The target is a glyoxalase-like domain protein from Treponema.

Target sequence: MEIKRLDHITIIVKNLERTMSFYADVMGFTREQTVDCGDHILRYFRVPGGQRIELNQYLYEVADHKGKLNDKGAYRHCAFEVTDISGWEKRITQAGYPFHIPVHDDEKNGVYSGLFLDPNGVEIELIEYKTDIA

Starting minibinder sequence: MDNFDYTLELAEENKDVFKDRAEYFMDNYGIEDAEELAQYYYDFVLEYTGDEELAERYAAFGLELYNILFN

All structures and binding effects described here are computed, and none has been measured.

The first candidate, Y48L in the binder's third helix, is expected to help binding. Tyrosine rests against target K90, while leucine reaches both K90 and T93. The more compact hydrophobic side chain may fit better against the nonpolar parts of this target helix. Y48L is carried forward into the parent sequence, the best design so far.

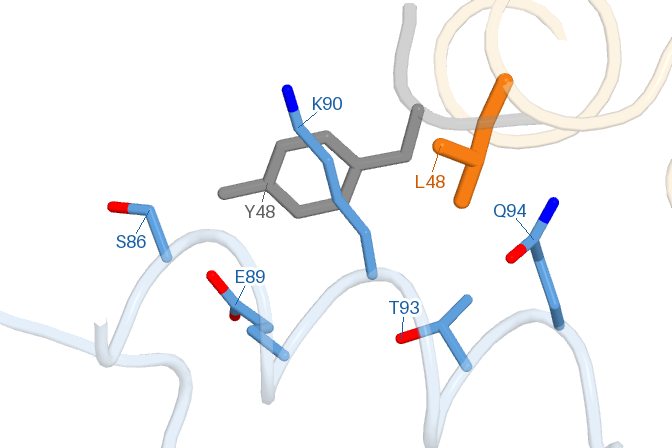
Y48L near target E89, K90 and T93, with the old side chain gray, the new one orange and target residues blue. Only one of the repeated predictions is pictured each time, with dashes for its possible hydrogen bonds; the text follows the consensus of the predictions, so the two can differ.

Y58R, in the fourth helix, is strongly disfavored by the calculation. The parent's tyrosine lies against target T93 and P98 and hydrogen-bonds to the T93 backbone. With arginine, no reliable binding arrangement emerges. A flexible, charged chain probably cannot replace a ring that both covers this surface and positions a hydroxyl.

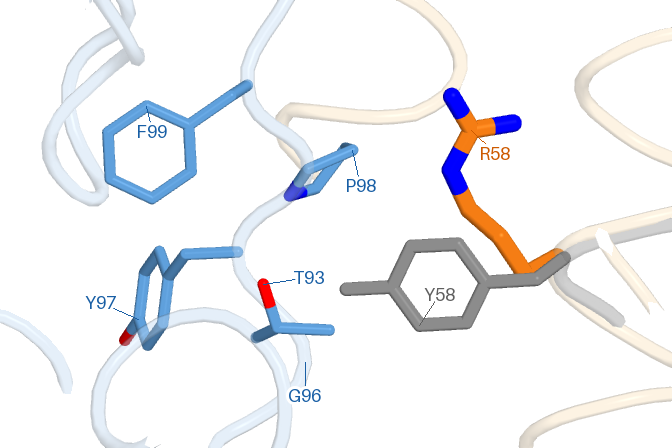
Y58R overlaid on the parent complex, near target T93, Y97 and P98.

F4H, in the first helix, is expected to hurt. Both rings contact target P98, so the contacts alone do not explain the decline. One possibility is that proline's nonpolar ring prefers phenylalanine to the more polar histidine.

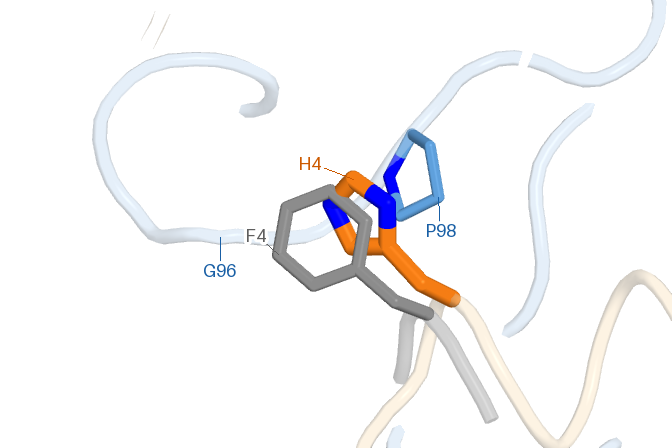
F4H beside target G96 and P98.

The calculation also disfavors T7V, one turn along that helix. Threonine touches target H100, whereas valine touches target L117 instead. The side chains are similar in size, so threonine's hydroxyl may suit the histidine's surroundings, although no hydrogen bond is evident.

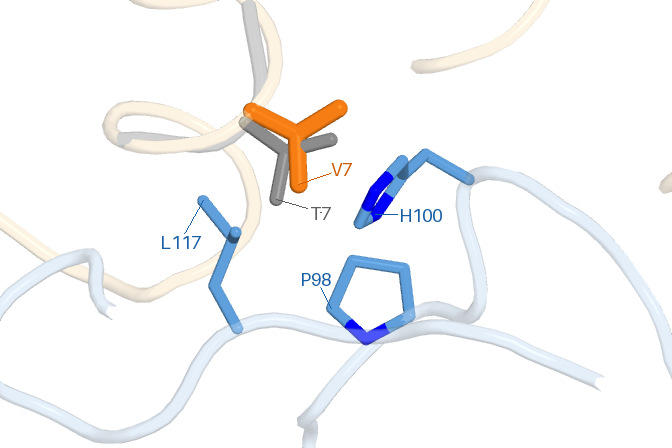
T7V among target P98, H100 and L117.

Together, E13Q and L48P are expected to hurt binding. Binder position 13 only grazes target K68 with either residue. At position 48, leucine's contact with target K90 and T93 gives way to a faint brush with K90 and Q94. Proline is short and tends to disrupt helices, making it the likelier cause, but the pair does not separate the effects.

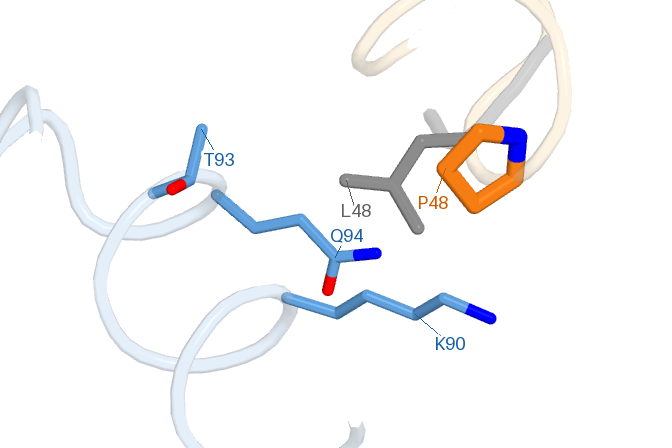
L48P beside target K90, T93 and Q94.

T49L, in the third helix, leaves predicted binding about the same. Threonine meets target Q94, and leucine extends the contact to K90 and T93. Touching more of the target brings no clear gain here, so the parent sequence keeps threonine.

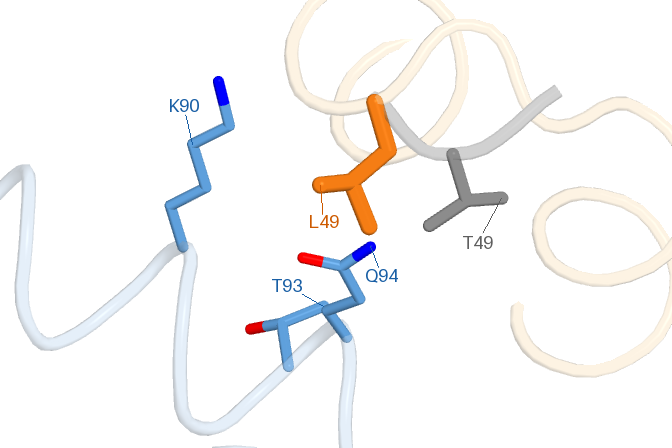
T49L facing target K90, T93 and Q94.

N14E, in the loop after the first helix, is expected to hurt considerably. Asparagine nestles against target K68 and L69 and hydrogen-bonds to the L69 backbone. The glutamate candidate cannot be placed on the target with confidence. Glutamate is longer and lacks asparagine's side-chain hydrogen-bond donor, which may matter more than any attraction to the nearby lysine.

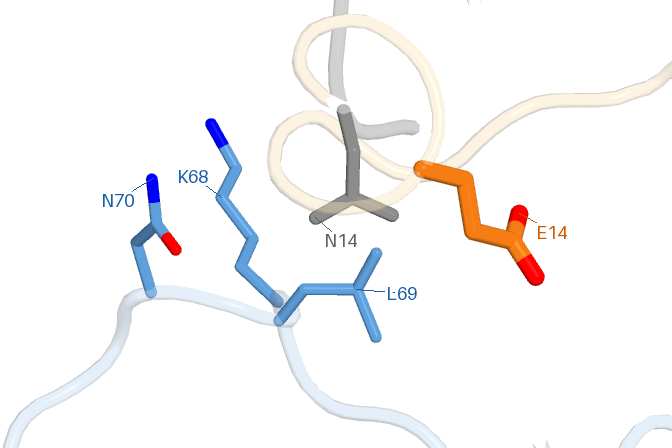
N14E superimposed on the parent complex, beside target K68, L69 and N70.

Combining F4M with L48E makes little difference in the calculation, and neither is kept. Methionine preserves the contact with target P98, while glutamate retains target K90 but loses T93. Binder Y58 also gains a hydrogen bond to the target Y97 backbone. Both substitutions may be tolerated, or their effects may cancel.

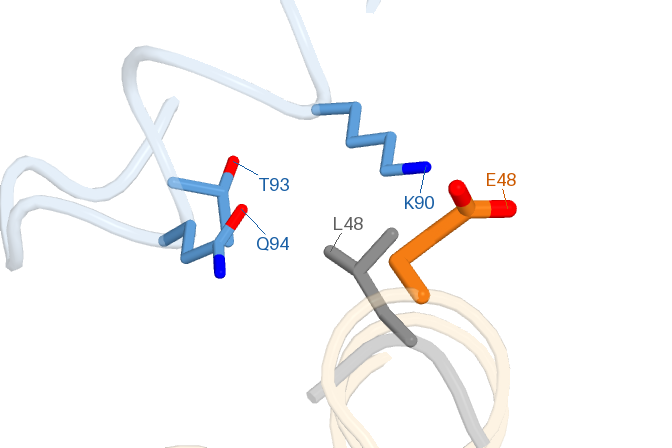
L48E near target K90, T93 and Q94.

T49H is disfavored by the calculation. Histidine keeps threonine's contact with target Q94 and adds K90, but neighboring binder L48 loses its hold on K90 and T93. Since leucine is tolerated at position 49, the trouble may be the rigid ring displacing a useful neighbor, more than size alone.

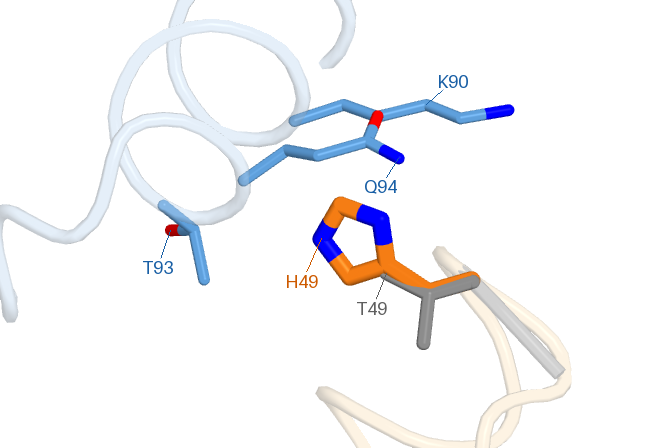
T49H near target K90, T93 and Q94, with the old binder overlaid on the new complex.

F44H, also in the third helix, is expected to help. In the parent sequence, phenylalanine only skims target T93. Histidine lies against target E89 and hydrogen-bonds to it, plausibly because its ring offers the carboxylate a donor that phenylalanine lacks. Other contacts shift too, with binder R21 reaching target L115 and binder L48 leaving T93. F44H joins the parent sequence.

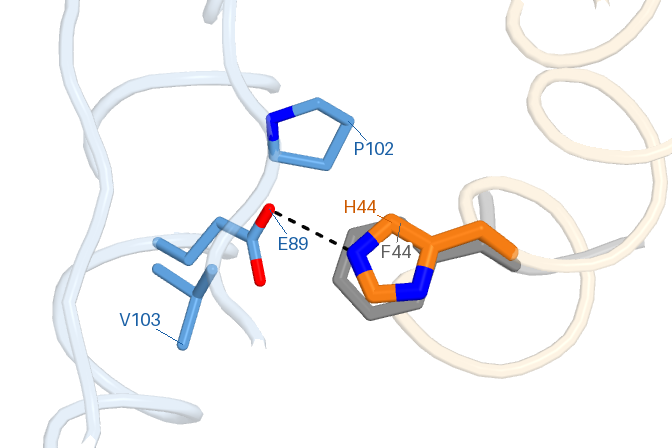
F44H near target E89, P102 and V103, with the old binder overlaid on the new complex.

L48S is expected to hurt binding. Leucine now sits against target E89 and K90, whereas serine makes only marginal contact with S86 and K90. Serine is probably too short to cover this surface, a reading consistent with the poor proline candidate and the tolerated glutamate one.

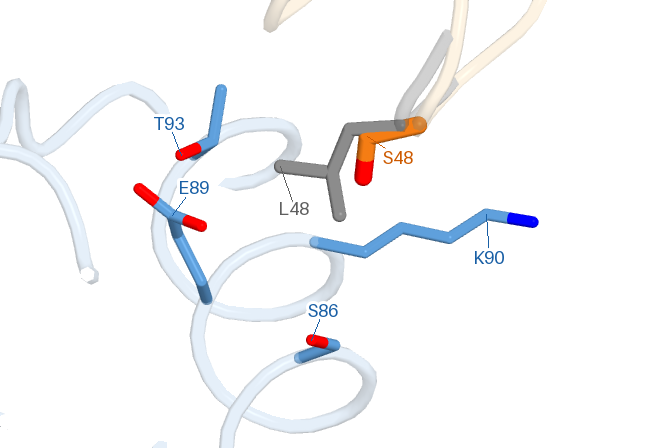
L48S beside target S86, E89, K90 and T93.

The pair Y6L and L10M, both in the first helix, is strongly favored by the calculation. Tyrosine contacts target L117, N120 and G121 and hydrogen-bonds to K14 and the N120 backbone. Leucine gives all this up and rests against P119. At position 10, methionine keeps leucine's contact with target L117, and nearby the backbone of binder E13 gains a hydrogen bond to target K68.

The helix may settle better without the bulky tyrosine, but the contacts do not clearly account for so large a gain, and neither substitution can be credited alone. Both enter the parent sequence.

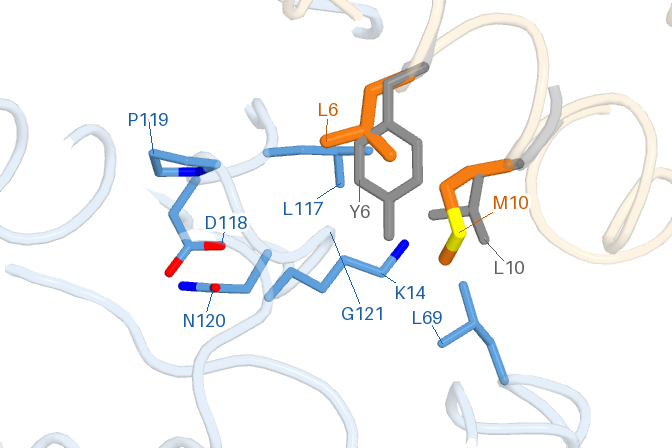
Y6L and L10M near target K14, L69, L117, P119 and N120.

F61N, in the fourth helix, is expected to hurt. Phenylalanine spans target P98 and H100, while asparagine scarcely reaches P98. Binder L65 also loses contact with H100, and binder Y41 loses its hydrogen bond to the target F99 backbone. The large ring seems to support the surrounding interface as well as cover its own patch.

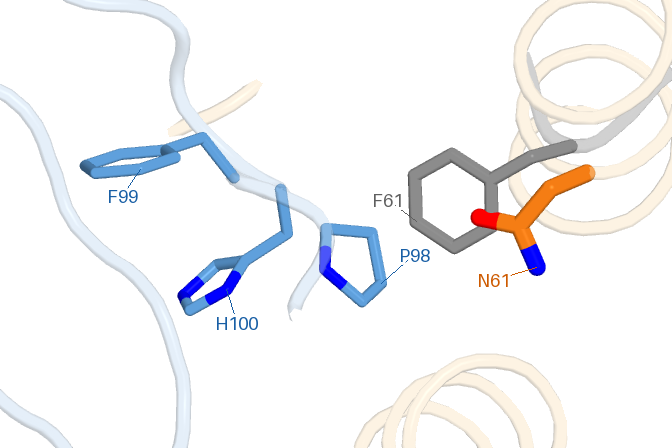
F61N beside target P98, F99 and H100.

M1Q with R21Y has a roughly neutral predicted effect, and the parent sequence stands. Glutamine keeps the binder's N-terminal backbone hydrogen bond to target R18 and adds further contact with it. In the second helix, arginine forms a salt bridge with target E123 but lies close to the positively charged target R76. Tyrosine removes both interactions, hydrogen-bonds to R76 and still contacts target I101 and L115. These gains and losses may balance.

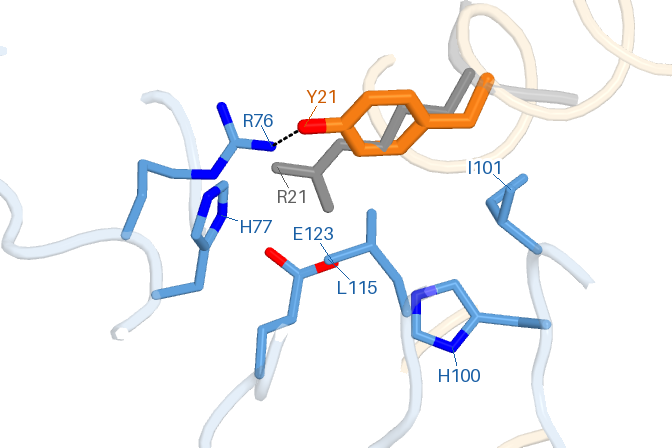
R21Y among target R76, I101, L115 and E123.

F18N, in the second helix, also comes out about even and is not kept. Phenylalanine's contact with target H100 dwindles to asparagine's light touch on L69 and H100. Binder M10 now reaches H100, which may compensate for the missing ring.

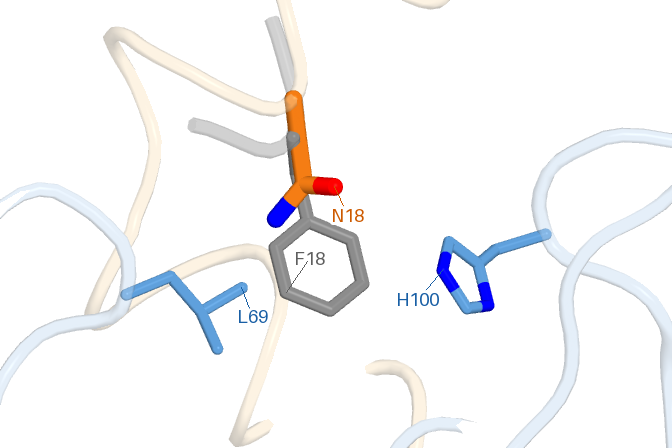
F18N near target L69 and H100.

With R21L, the calculation again shows little change, so arginine stays. Leucine preserves the contacts with target I101 and L115 while shedding both the E123 salt bridge and the repulsion from R76. All three residues tried here touch that hydrophobic pair, suggesting that covering it matters more than charge.

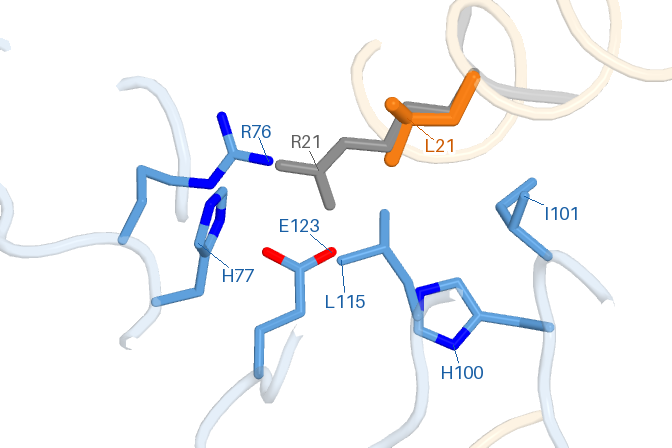
R21L among target R76, I101, L115 and E123.

The best design overall carries Y6L, L10M, F44H and Y48L. It is strongly favored over the starting minibinder, and its interface is predicted with confidence.

Final sequence: MDNFDLTLEMAEENKDVFKDRAEYFMDNYGIEDAEELAQYYYDHVLELTGDEELAERYAAFGLELYNILFN

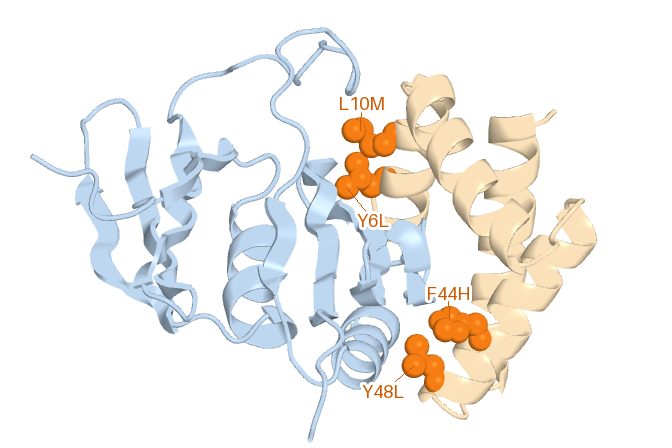
The final complex, with the target pale blue, the binder pale orange and side chains that differ from the start shown as orange spheres.

The predictions favor a binder that covers the target loop around P98 and H100 with aromatic rings at positions 4, 58 and 61, and that reaches the target backbone through N14 and Y58. Binder N3, Y24, F25 and Y41 also contribute to the modelled interface, but no alternatives are tested there. Against the target helix from S86 to Q94, the preference is for histidine at position 44, hydrogen-bonding to E89, and a medium-length side chain such as leucine at 48. Near target L117 and P119, leucine at 6 and methionine at 10 are favored as a pair, with threonine at 7.

There is more latitude at position 18, at 49, which accepts threonine or leucine, and at 21, where each tolerated side chain covers target I101 and L115. The calculations argue most strongly against arginine at 58 and glutamate at 14. They also discourage histidine at 4 or 49, valine at 7, asparagine at 61, and serine or probably proline at 48.